# Side-chain chemistry at a nanobody interface with a bacterial RelE/StbE toxin

A surface that mixes charged and nonpolar groups poses a chemical dilemma. A binder can pair with the charges or cover the hydrocarbon, but every polar group it buries must give up water and needs a partner in return. The target here, a bacterial type II toxin-antitoxin mRNA interferase toxin of the RelE/StbE family, presented such a surface. Its largely helical site placed lysines, arginines and acidic residues alongside leucines and a phenylalanine. All structures and binding effects described here were predicted by computer, not measured.

Target sequence: MERYSLEFTKSVRKDLKKIGKRDASRILKAIDRLEANPCPASCKKLTDRELYRIRVGNYRVVYEIFDRRLVIMIVKVGDRRDVYR

Starting nanobody: QVQLVESGGGVVQTGDSLMLSCTVSGHTSGIKTMGWFRQTPRKQREFVAAITLIIDSTIYGNSVKGRFTVSRDNAKNMVYLRMNSLKPEDTAVYFCAVSTLNIMDDPSEETFNYWGQGTQVTVSS

Folding the sequences together gives this model.
């Protein structure tokens, strides 16, 4: 039973298109699982607001949780060296 | 709660092209992948093609790669299957299907949540 809906920023859509198909598949599978479990064991809350991060191989997915709206906004996806901007 | 209606099936000759359409309506906000399966005589349902809505990534069954193209129209909630170079072996009932998951590899019948009624495609010699 899914409780959250997913939303993606325009920049994340563009970035996902540039990532190779195998990695994009792994990333999207991990993102799909957030709908049922917004903070899986691997998630980490980032300290400056309601932002969270999960790891998918060398990639990081940064998202914001809006509990009252039941929305997860995917705000950044990228290589671990590039995602924290 | 989600309705799928296929159209475009029919009888064609070997080598012809045909385009199938599927209109997806109802509660569509959770749909992430749209695609096509087919059921041939004496065989179980076979994956044909699918496209993800987030990035338009496509995947094709081995028997149709290079001949079939899946595409979609965002504004109309439609998915299409353009079939070129048709062979008698392509004769089947073609089903439109959609999933609440982003499917970019290893598609299976059980990962698709909603199904159309099917449209017959018959390819004669």
């Amino acid at each position: 039973m899914e409780r959250y809906s997913l939303e993606f920023t325009k920049s994340v859509r563009k970035d996902l298109k540039k990532i190779g198909k195998r990695d994009a598949s792994r990333i999207l599978k991990a993102i799909d699982r957030l709908e049922a479990n917004p903070c899986p064991a691997s998630c980490k809350k980032l300290t400056d607001r309601e932002l969270y991060r999960i790891r998918v191989g060398n990639y990081r997915v940064v998202y914001e949780i809006f509990d009252r709206r039941l929305v997860i906004m995917i705000v950044k996806v990228g290589d671990r060296r590039d995602v924290y901007r | 709660q989600v309705q799928l209606v296929e159209s475009g099936g029919g009888v064609v000759q070997t080598g012809d092209s045909l385009m199938l359409s599927c209109t997806v309506s109802g509660h569509t906000s959770g749909i992430k992948t749209m695609g096509w399966f087919r059921q041939t005589p004496r065989k179980q349902r076979e994956f044909v093609a699918a496209i993800t809505l987030i990035i338009d990534s496509t995947i094709y069954g081995n028997s149709v790669k290079g001949r079939f193209t899946v595409s979609r129209d965002n504004a109309k909630n439609m998915v299409y299957l353009r079939m070129n170079s048709l062979k008698p072996e392509d004769t089947a009932v073609y089903f439109c299907a959609v999933s609440t998951l982003n499917i970019m590899d290893d598609p299976s019948e059980e990962t698709f949540n909603y199904w159309g009624q099917g449209t017959q495609v018959t390819v004669s010699s």

Residues are numbered sequentially along each chain, not by an antibody convention. Every swap was made in the nanobody, and each variant was compared with the baseline, the leading design at that point.

At the outset, the nanobody's CDR1 loop supplied Lys32, which paired with target Asp32 and Glu35. In CDR2, Ile54 and Ile55 lay across target Phe8, Arg13, Leu16, Lys17 and Leu28, while Thr58 made a backbone hydrogen bond to target Lys21. CDR3 followed the target helix from Lys21 to Asp32.

## 1. Asn102Phe

Asn102, in CDR3, rested against target Leu28 and Asp32, hydrogen-bonding to the latter through both side chain and backbone. With phenylalanine in its place, the design was predicted to bind about as well, and the baseline stood. The ring reached target Phe8 and the backbone bond survived, but the side-chain bond disappeared, as did the one from binder Asp105 to target Ser25. Added nonpolar contact may have roughly offset those losses.

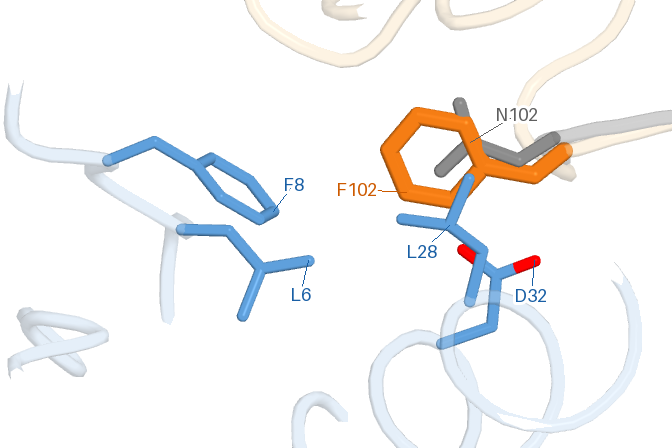
Asn102Phe near target Phe8, Leu28 and Asp32, with the old side chain in gray, the new one in orange and target residues in blue. Throughout, dashed lines are the polar contacts of just the one model drawn; the description keeps to bonds found in a majority of the models.

## 2. Asp105Leu

Further along CDR3, Asp105 formed a hydrogen bond with target Ser25 and a salt bridge with Lys29. The leucine variant was predicted to bind better and became the baseline. Leu105 gave up both interactions and settled against target Lys21, Arg22 and Ser25. Lysine and arginine have long hydrocarbon stems, and covering these was probably worth more than an ion pair competing with water.

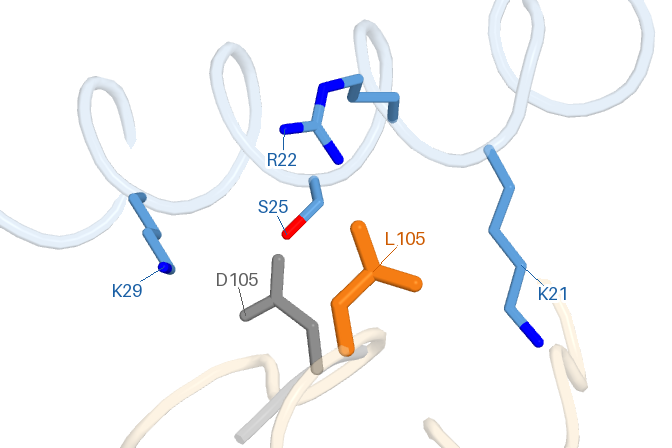
Asp105Leu beside target Lys21, Arg22, Ser25 and Lys29.

## 3. Lys32Glu, Ser57Asn and Ile59Asp

Binder Lys32 bridged target Asp32 and Glu35, whereas Ser57 and Ile59 in CDR2 only grazed target Lys21. Predicted binding was worse, and the swaps were dropped. Glu32 met target Phe8 and paired with Arg13 instead, Asn57 remained marginal, and Asp59 made no lasting contact. Binder Leu105 also lost target Arg22. Reversing a charge beside acidic partners was a plausible cause, though it was not tested alone.

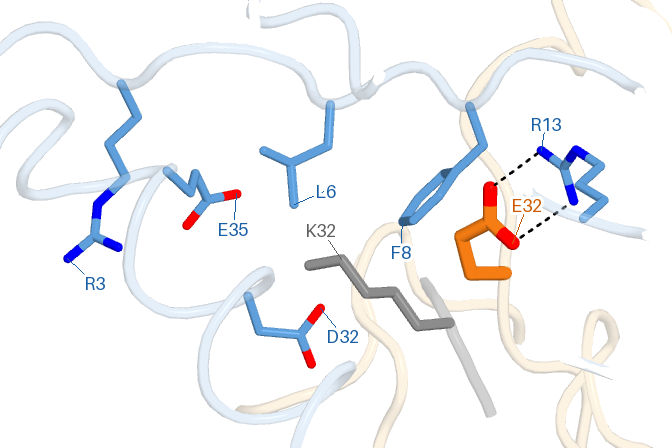
Lys32Glu with target Phe8, Arg13, Asp32 and Glu35.

## 4. Ile59Met, Leu101Tyr and Leu105Phe

In the baseline, Ile59 brushed target Lys21, Leu101 brushed Asp32, and Leu105 covered Lys21, Arg22 and Ser25. This combination was predicted to bind worse and was set aside. Each replacement kept its predecessor's contacts, but binder Met104 lost touch with target Leu28. The bulkier rings may have disturbed CDR3 without finding new surface.

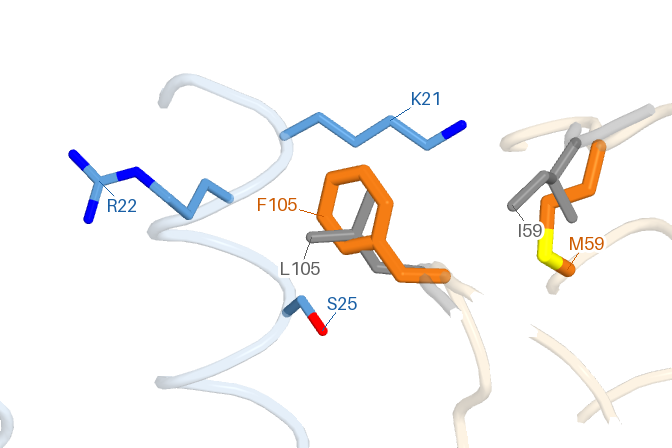
Leu105Phe and Ile59Met with target Lys21, Arg22 and Ser25.

## 5. Ile55Asn

Ile55, in CDR2, leaned on target Lys17. Asparagine there was predicted to bind far worse, leaving the baseline in place. No reliable bound arrangement emerged, so new contacts could not be assigned. Since the two side chains are similar in size, the loss of nonpolar character against the lysine's stem was the likely explanation.

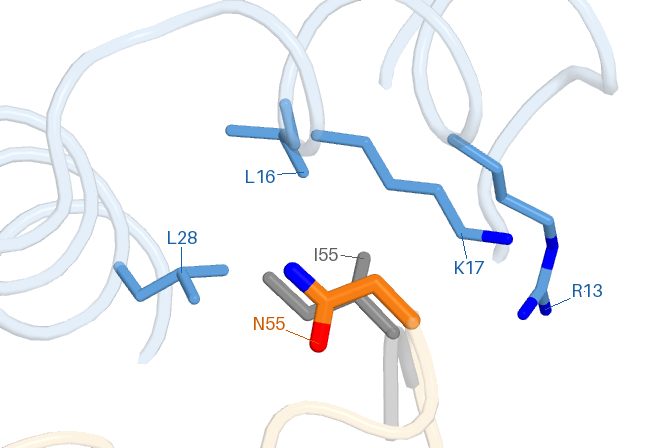
Ile55Asn among target Arg13, Leu16, Lys17 and Leu28.

## 6. Ile54Asn, Asn102Gln and Leu105Val

Ile54 sat against target Phe8, Arg13 and Leu28, with a backbone hydrogen bond to Arg13. Asn102 engaged target Leu28 and Asp32, and Leu105 lay over Lys21, Arg22 and Ser25. The variant was predicted to bind much worse and was discarded. Its placement on the toxin was uncertain. An amide in the oily surroundings of position 54 may have been costly, but the other swaps could have contributed.

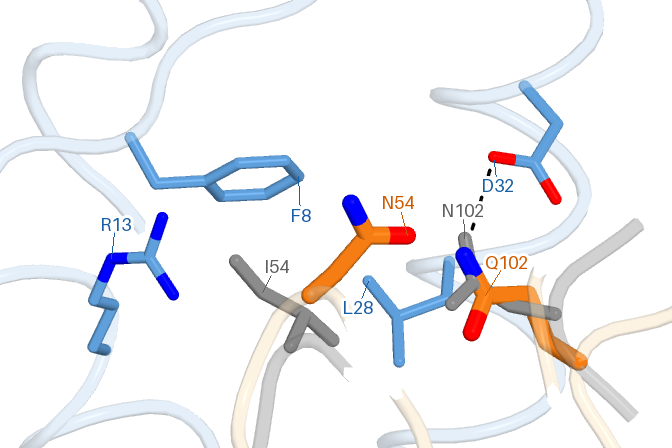
Asn102Gln and Ile54Asn near target Phe8, Arg13, Leu28 and Asp32.

## 7. Lys32Gln, Asn102Ala and Met104Phe

Binder Lys32 paired with target Asp32 and Glu35, Asn102 bonded to Asp32, and Met104 stretched over Lys21, Ala24, Ser25 and Leu28. Predicted binding became far worse, so none of the swaps was kept. The complex could not be modelled with confidence. Removing a charge and an amide while replacing a flexible chain with a rigid ring offered several possible causes that could not be separated.

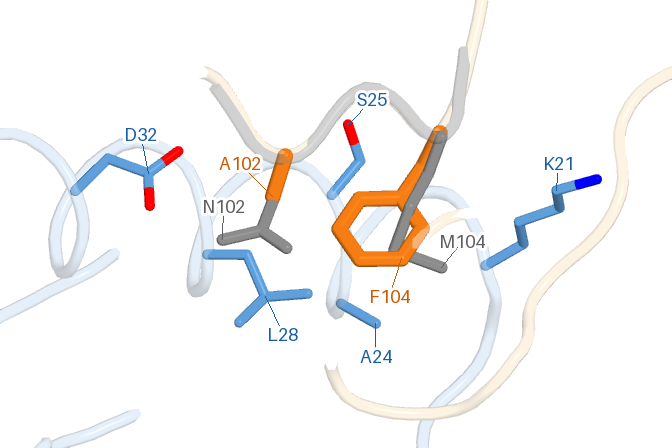
Met104Phe and Asn102Ala, with the variant laid onto the earlier design's pose, near target Lys21, Ala24, Ser25, Leu28 and Asp32.

## 8. Lys32Arg, Ile54Leu and Leu105Tyr

These swaps involved the binder's bridge to target Asp32 and Glu35, the isoleucine against Phe8, Arg13 and Leu28, and the leucine over Lys21, Arg22 and Ser25. Together they gave a design predicted to bind worse, and the baseline held. Arg32 kept the salt bridges, and Tyr105 added a hydrogen bond to the backbone of target Arg22. Leu54, however, lost target Leu28 and the bond to Arg13. Binder Met104 also left Leu28, as in variant 4, hinting that a ring at 105 unsettled its neighbor.

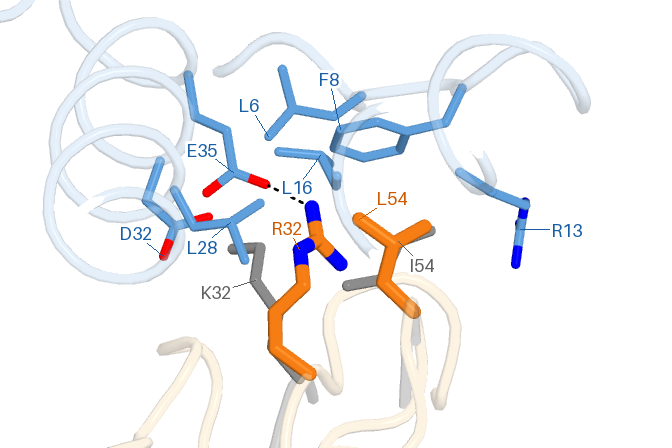
Ile54Leu and Lys32Arg with target Phe8, Arg13, Leu28, Asp32 and Glu35.

## 9. Ile54Asn, Asn102Val and Leu105Ile

Ile54 and Asn102 shared target Leu28, reaching respectively toward Phe8 and Asp32, while Leu105 covered Lys21, Arg22 and Ser25. The resulting design was predicted to bind far worse and went no further. It had no dependable binding geometry. Its common swap with variant 6 cast suspicion on Asn54, although both variants also altered positions 102 and 105.

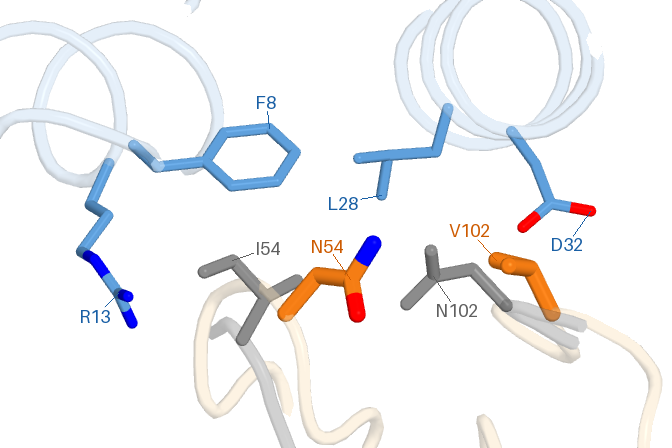
Ile54Asn and Asn102Val beside target Phe8, Arg13, Leu28 and Asp32.

## 10. Ile54Leu, Ile55Val and Asn102Phe

Ile54 contacted target Phe8, Arg13 and Leu28, Ile55 met Lys17, and Asn102 lay against Leu28 and Asp32. This variant was predicted to bind better, and all three swaps entered the baseline. Leu54 retained target Phe8 and Arg13 but lost Leu28 and the backbone bond, while Val55 stayed on Lys17. Phe102 spanned target Phe8, Leu28 and Asp32, keeping only the backbone bond to Asp32. The ring had been neutral alone in the starting design, so the gain may have reflected how these nonpolar side chains fitted together.

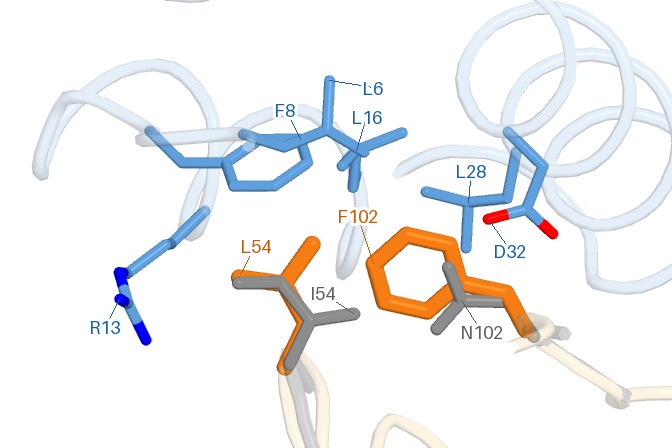
Asn102Phe and Ile54Leu around target Phe8, Arg13, Leu28 and Asp32.

## 11. Leu54His

Leu54 nestled against target Phe8 and Arg13. With histidine, predicted binding was much worse, and leucine stayed. His54 touched Phe8 and restored a backbone bond to Arg13, but no longer fitted snugly against that arginine. Binder Val55 lost target Lys17, and Leu101 and the Phe102 backbone lost their interactions with Asp32. A flat, polar ring apparently disturbed the seating of both loops.

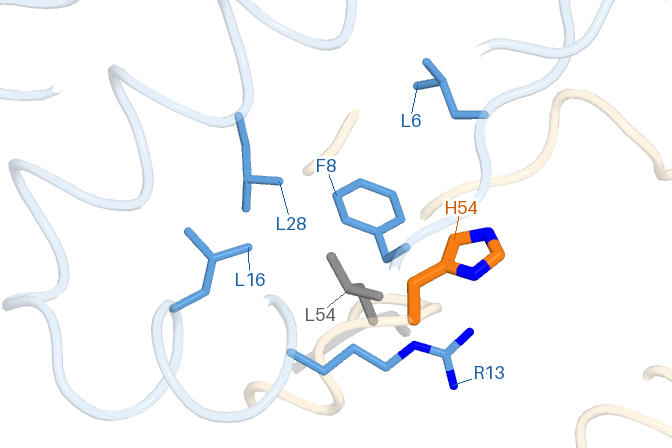
Leu54His among target Phe8, Arg13, Leu16 and Leu28.

## 12. Leu54Arg

The same leucine, against target Phe8 and Arg13, was next exchanged for arginine. This variant was predicted to bind far worse and was rejected. Arg54 touched Phe8, hydrogen-bonded to the backbone of target Leu6 and made a backbone bond to Arg13. Yet binder Val55 and Leu101 again lost their partners. The new bonds probably could not repay the cost of confining a long, charged side chain here.

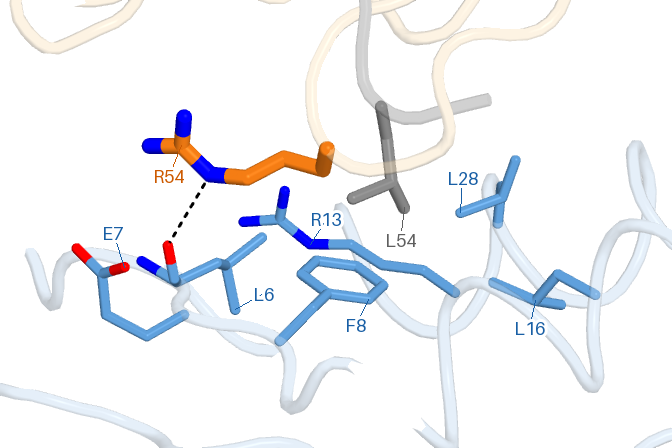
Leu54Arg with target Leu6, Phe8 and Arg13.

## 13. Thr52Val, Leu53Ile and Thr111Asp

Neither Thr52 and Leu53 in CDR2 nor Thr111 in CDR3 touched the target consistently. The design was predicted to bind better and took over as the baseline. The new residues likewise made no lasting contact, and binder Met104 lost target Ala24. The contacts did not explain the gain, although an effect on loop shape was conceivable.

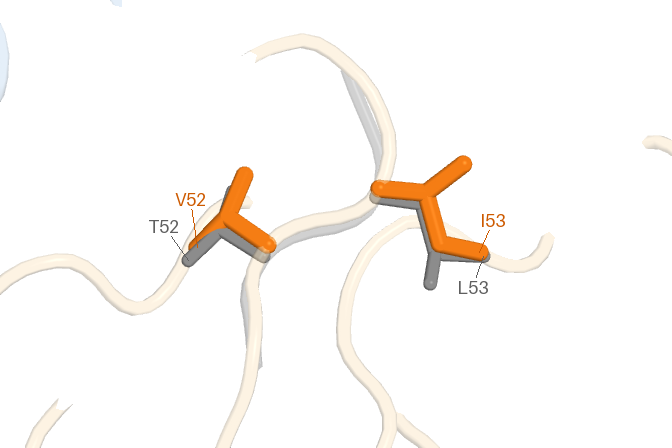
Thr52Val and Leu53Ile, with no target residue near enough to be drawn.

## 14. Leu54Glu, Thr58Gln and Phe102Leu

Leu54 met target Phe8 and Arg13, Thr58 made its backbone bond to Lys21, and Phe102 covered Phe8, Leu28 and Asp32. Binding was predicted to be far worse, and the swaps were abandoned. No trustworthy complex was obtained. Glutamate might have paired with target Arg13, but the result matched the other polar replacements at 54, without excluding harm from the accompanying swaps.

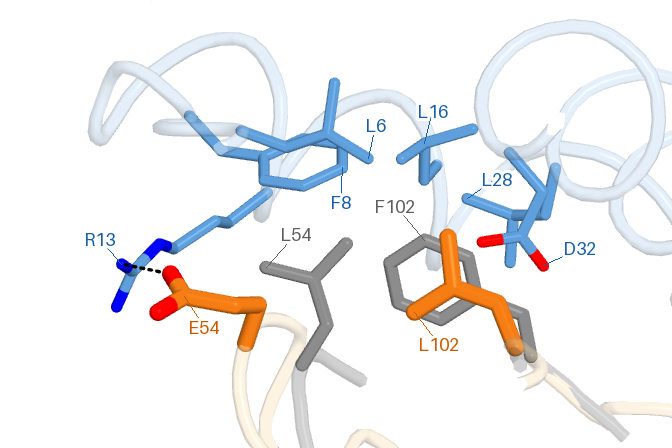
Phe102Leu and Leu54Glu near target Phe8, Arg13, Leu28 and Asp32.

## 15. Val55Ser

Val55 now rested on target Leu16 and Lys17. Serine at this position was predicted to bind much worse, so valine remained. Ser55 lost Leu16 and only skimmed Lys17, though binder Leu54 gained a backbone bond to target Arg13. Taken with variant 5, this suggested that position 55 needed a hydrocarbon surface.

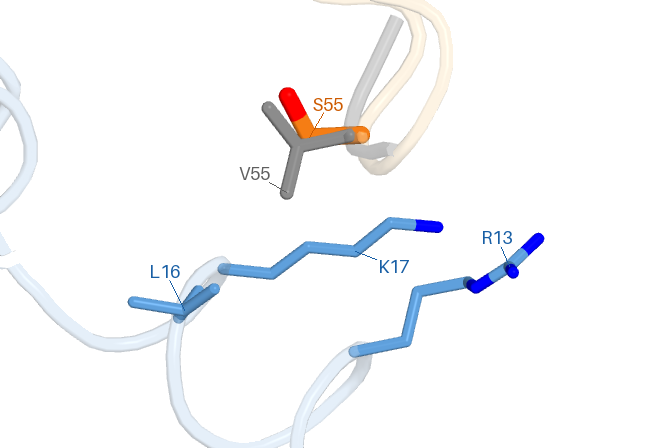
Val55Ser beside target Arg13, Leu16 and Lys17.

## 16. Ile59Thr, Leu101Phe and Phe102Arg

Ile59 lay at the fringe of target Lys21, Leu101 touched Asp32, and Phe102 spanned Phe8, Leu28 and Asp32. The variant was predicted to bind far worse and was not retained. The nanobody shifted on the toxin, and neither Thr59 nor Phe101 held a contact. Arg102 formed a salt bridge with target Asp32, while binder Lys32 lost its own. The arginine seemed to take over an existing partner at the expense of nonpolar contact, though its effect was not isolated.

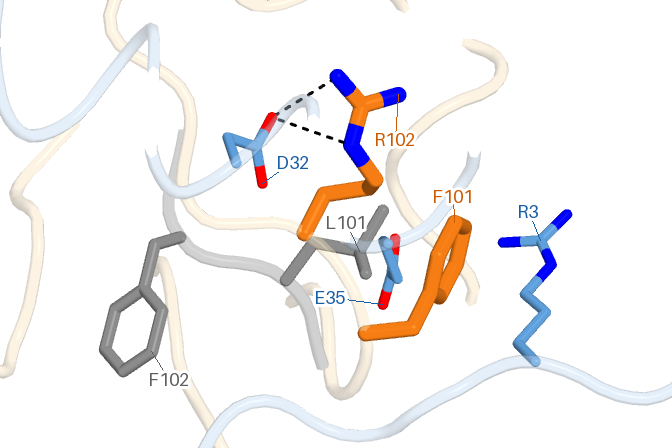
Phe102Arg and Leu101Phe, with the old binder laid onto the new pose, near target Arg3, Asp32 and Glu35.

## 17. Val55Ile, Phe102Asn and Leu105Asp

Val55 touched target Leu16 and Lys17, Phe102 covered Phe8, Leu28 and Asp32, and Leu105 met Lys21 and Ser25. Restoring the starting residues gave a design predicted to bind far worse, and the baseline was unchanged. Asn102 and Asp105 recovered their original polar interactions, but these positions lost their hold on target Phe8 and Lys21, and Ile55 missed Leu16. Binder Arg72 also came close to the like-charged target Arg13. As in variant 2, polar bonds appeared a poor substitute for nonpolar coverage.

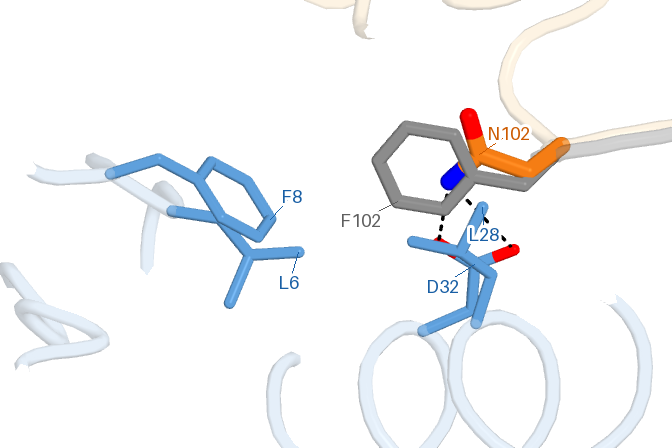
Phe102Asn with target Phe8, Leu28 and Asp32.

## What the target favored

The best design was variant 13, which carried Thr52Val, Leu53Ile, Ile54Leu, Ile55Val, Asn102Phe, Asp105Leu and Thr111Asp. It was predicted to bind far better than the starting nanobody, with a confidently modelled interface.

Final nanobody: QVQLVESGGGVVQTGDSLMLSCTVSGHTSGIKTMGWFRQTPRKQREFVAAIVILVDSTIYGNSVKGRFTVSRDNAKNMVYLRMNSLKPEDTAVYFCAVSTLFIMLDPSEEDFNYWGQGTQVTVSS

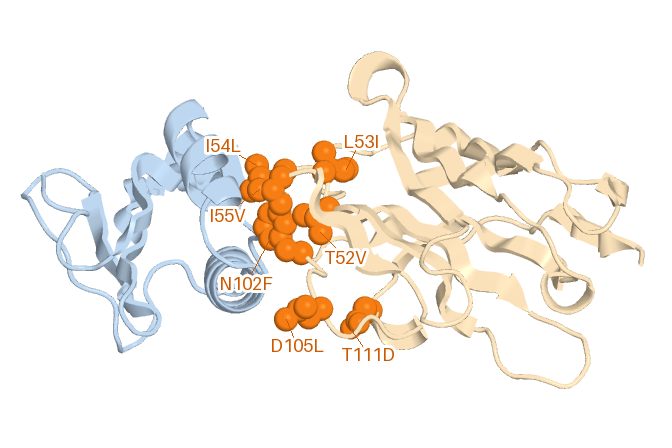
The whole final complex, with the target in pale blue, the binder in pale orange and side chains that differ from the start as orange spheres.

The predictions favored a largely nonpolar binder surface, despite the target's many charges. The clearest preferences were for aliphatic side chains in CDR2: leucine or isoleucine at 54, against target Phe8 and Arg13, and valine or isoleucine at 55, against Leu16 and Lys17. In CDR3, leucine at 105 was preferred to aspartate over target Lys21 and Ser25. Phenylalanine at 102 covered target Phe8, Leu28 and Asp32, though it brought no gain alone. Binder Leu101 on target Asp32 and Met104 on Ser25 and Leu28 completed this surface.

The leading designs also kept a positive charge at binder position 32, facing target Asp32 and Glu35, and backbone bonds from positions 58 and 102 to target Lys21 and Asp32. Position 32 was varied only in combination, as were the rings at 101, 104 and 105 and the arginine at 102, so the predicted case against those swaps was tentative. The predictions argued most firmly against polar or charged side chains at 54 and 55, even where these formed new hydrogen bonds.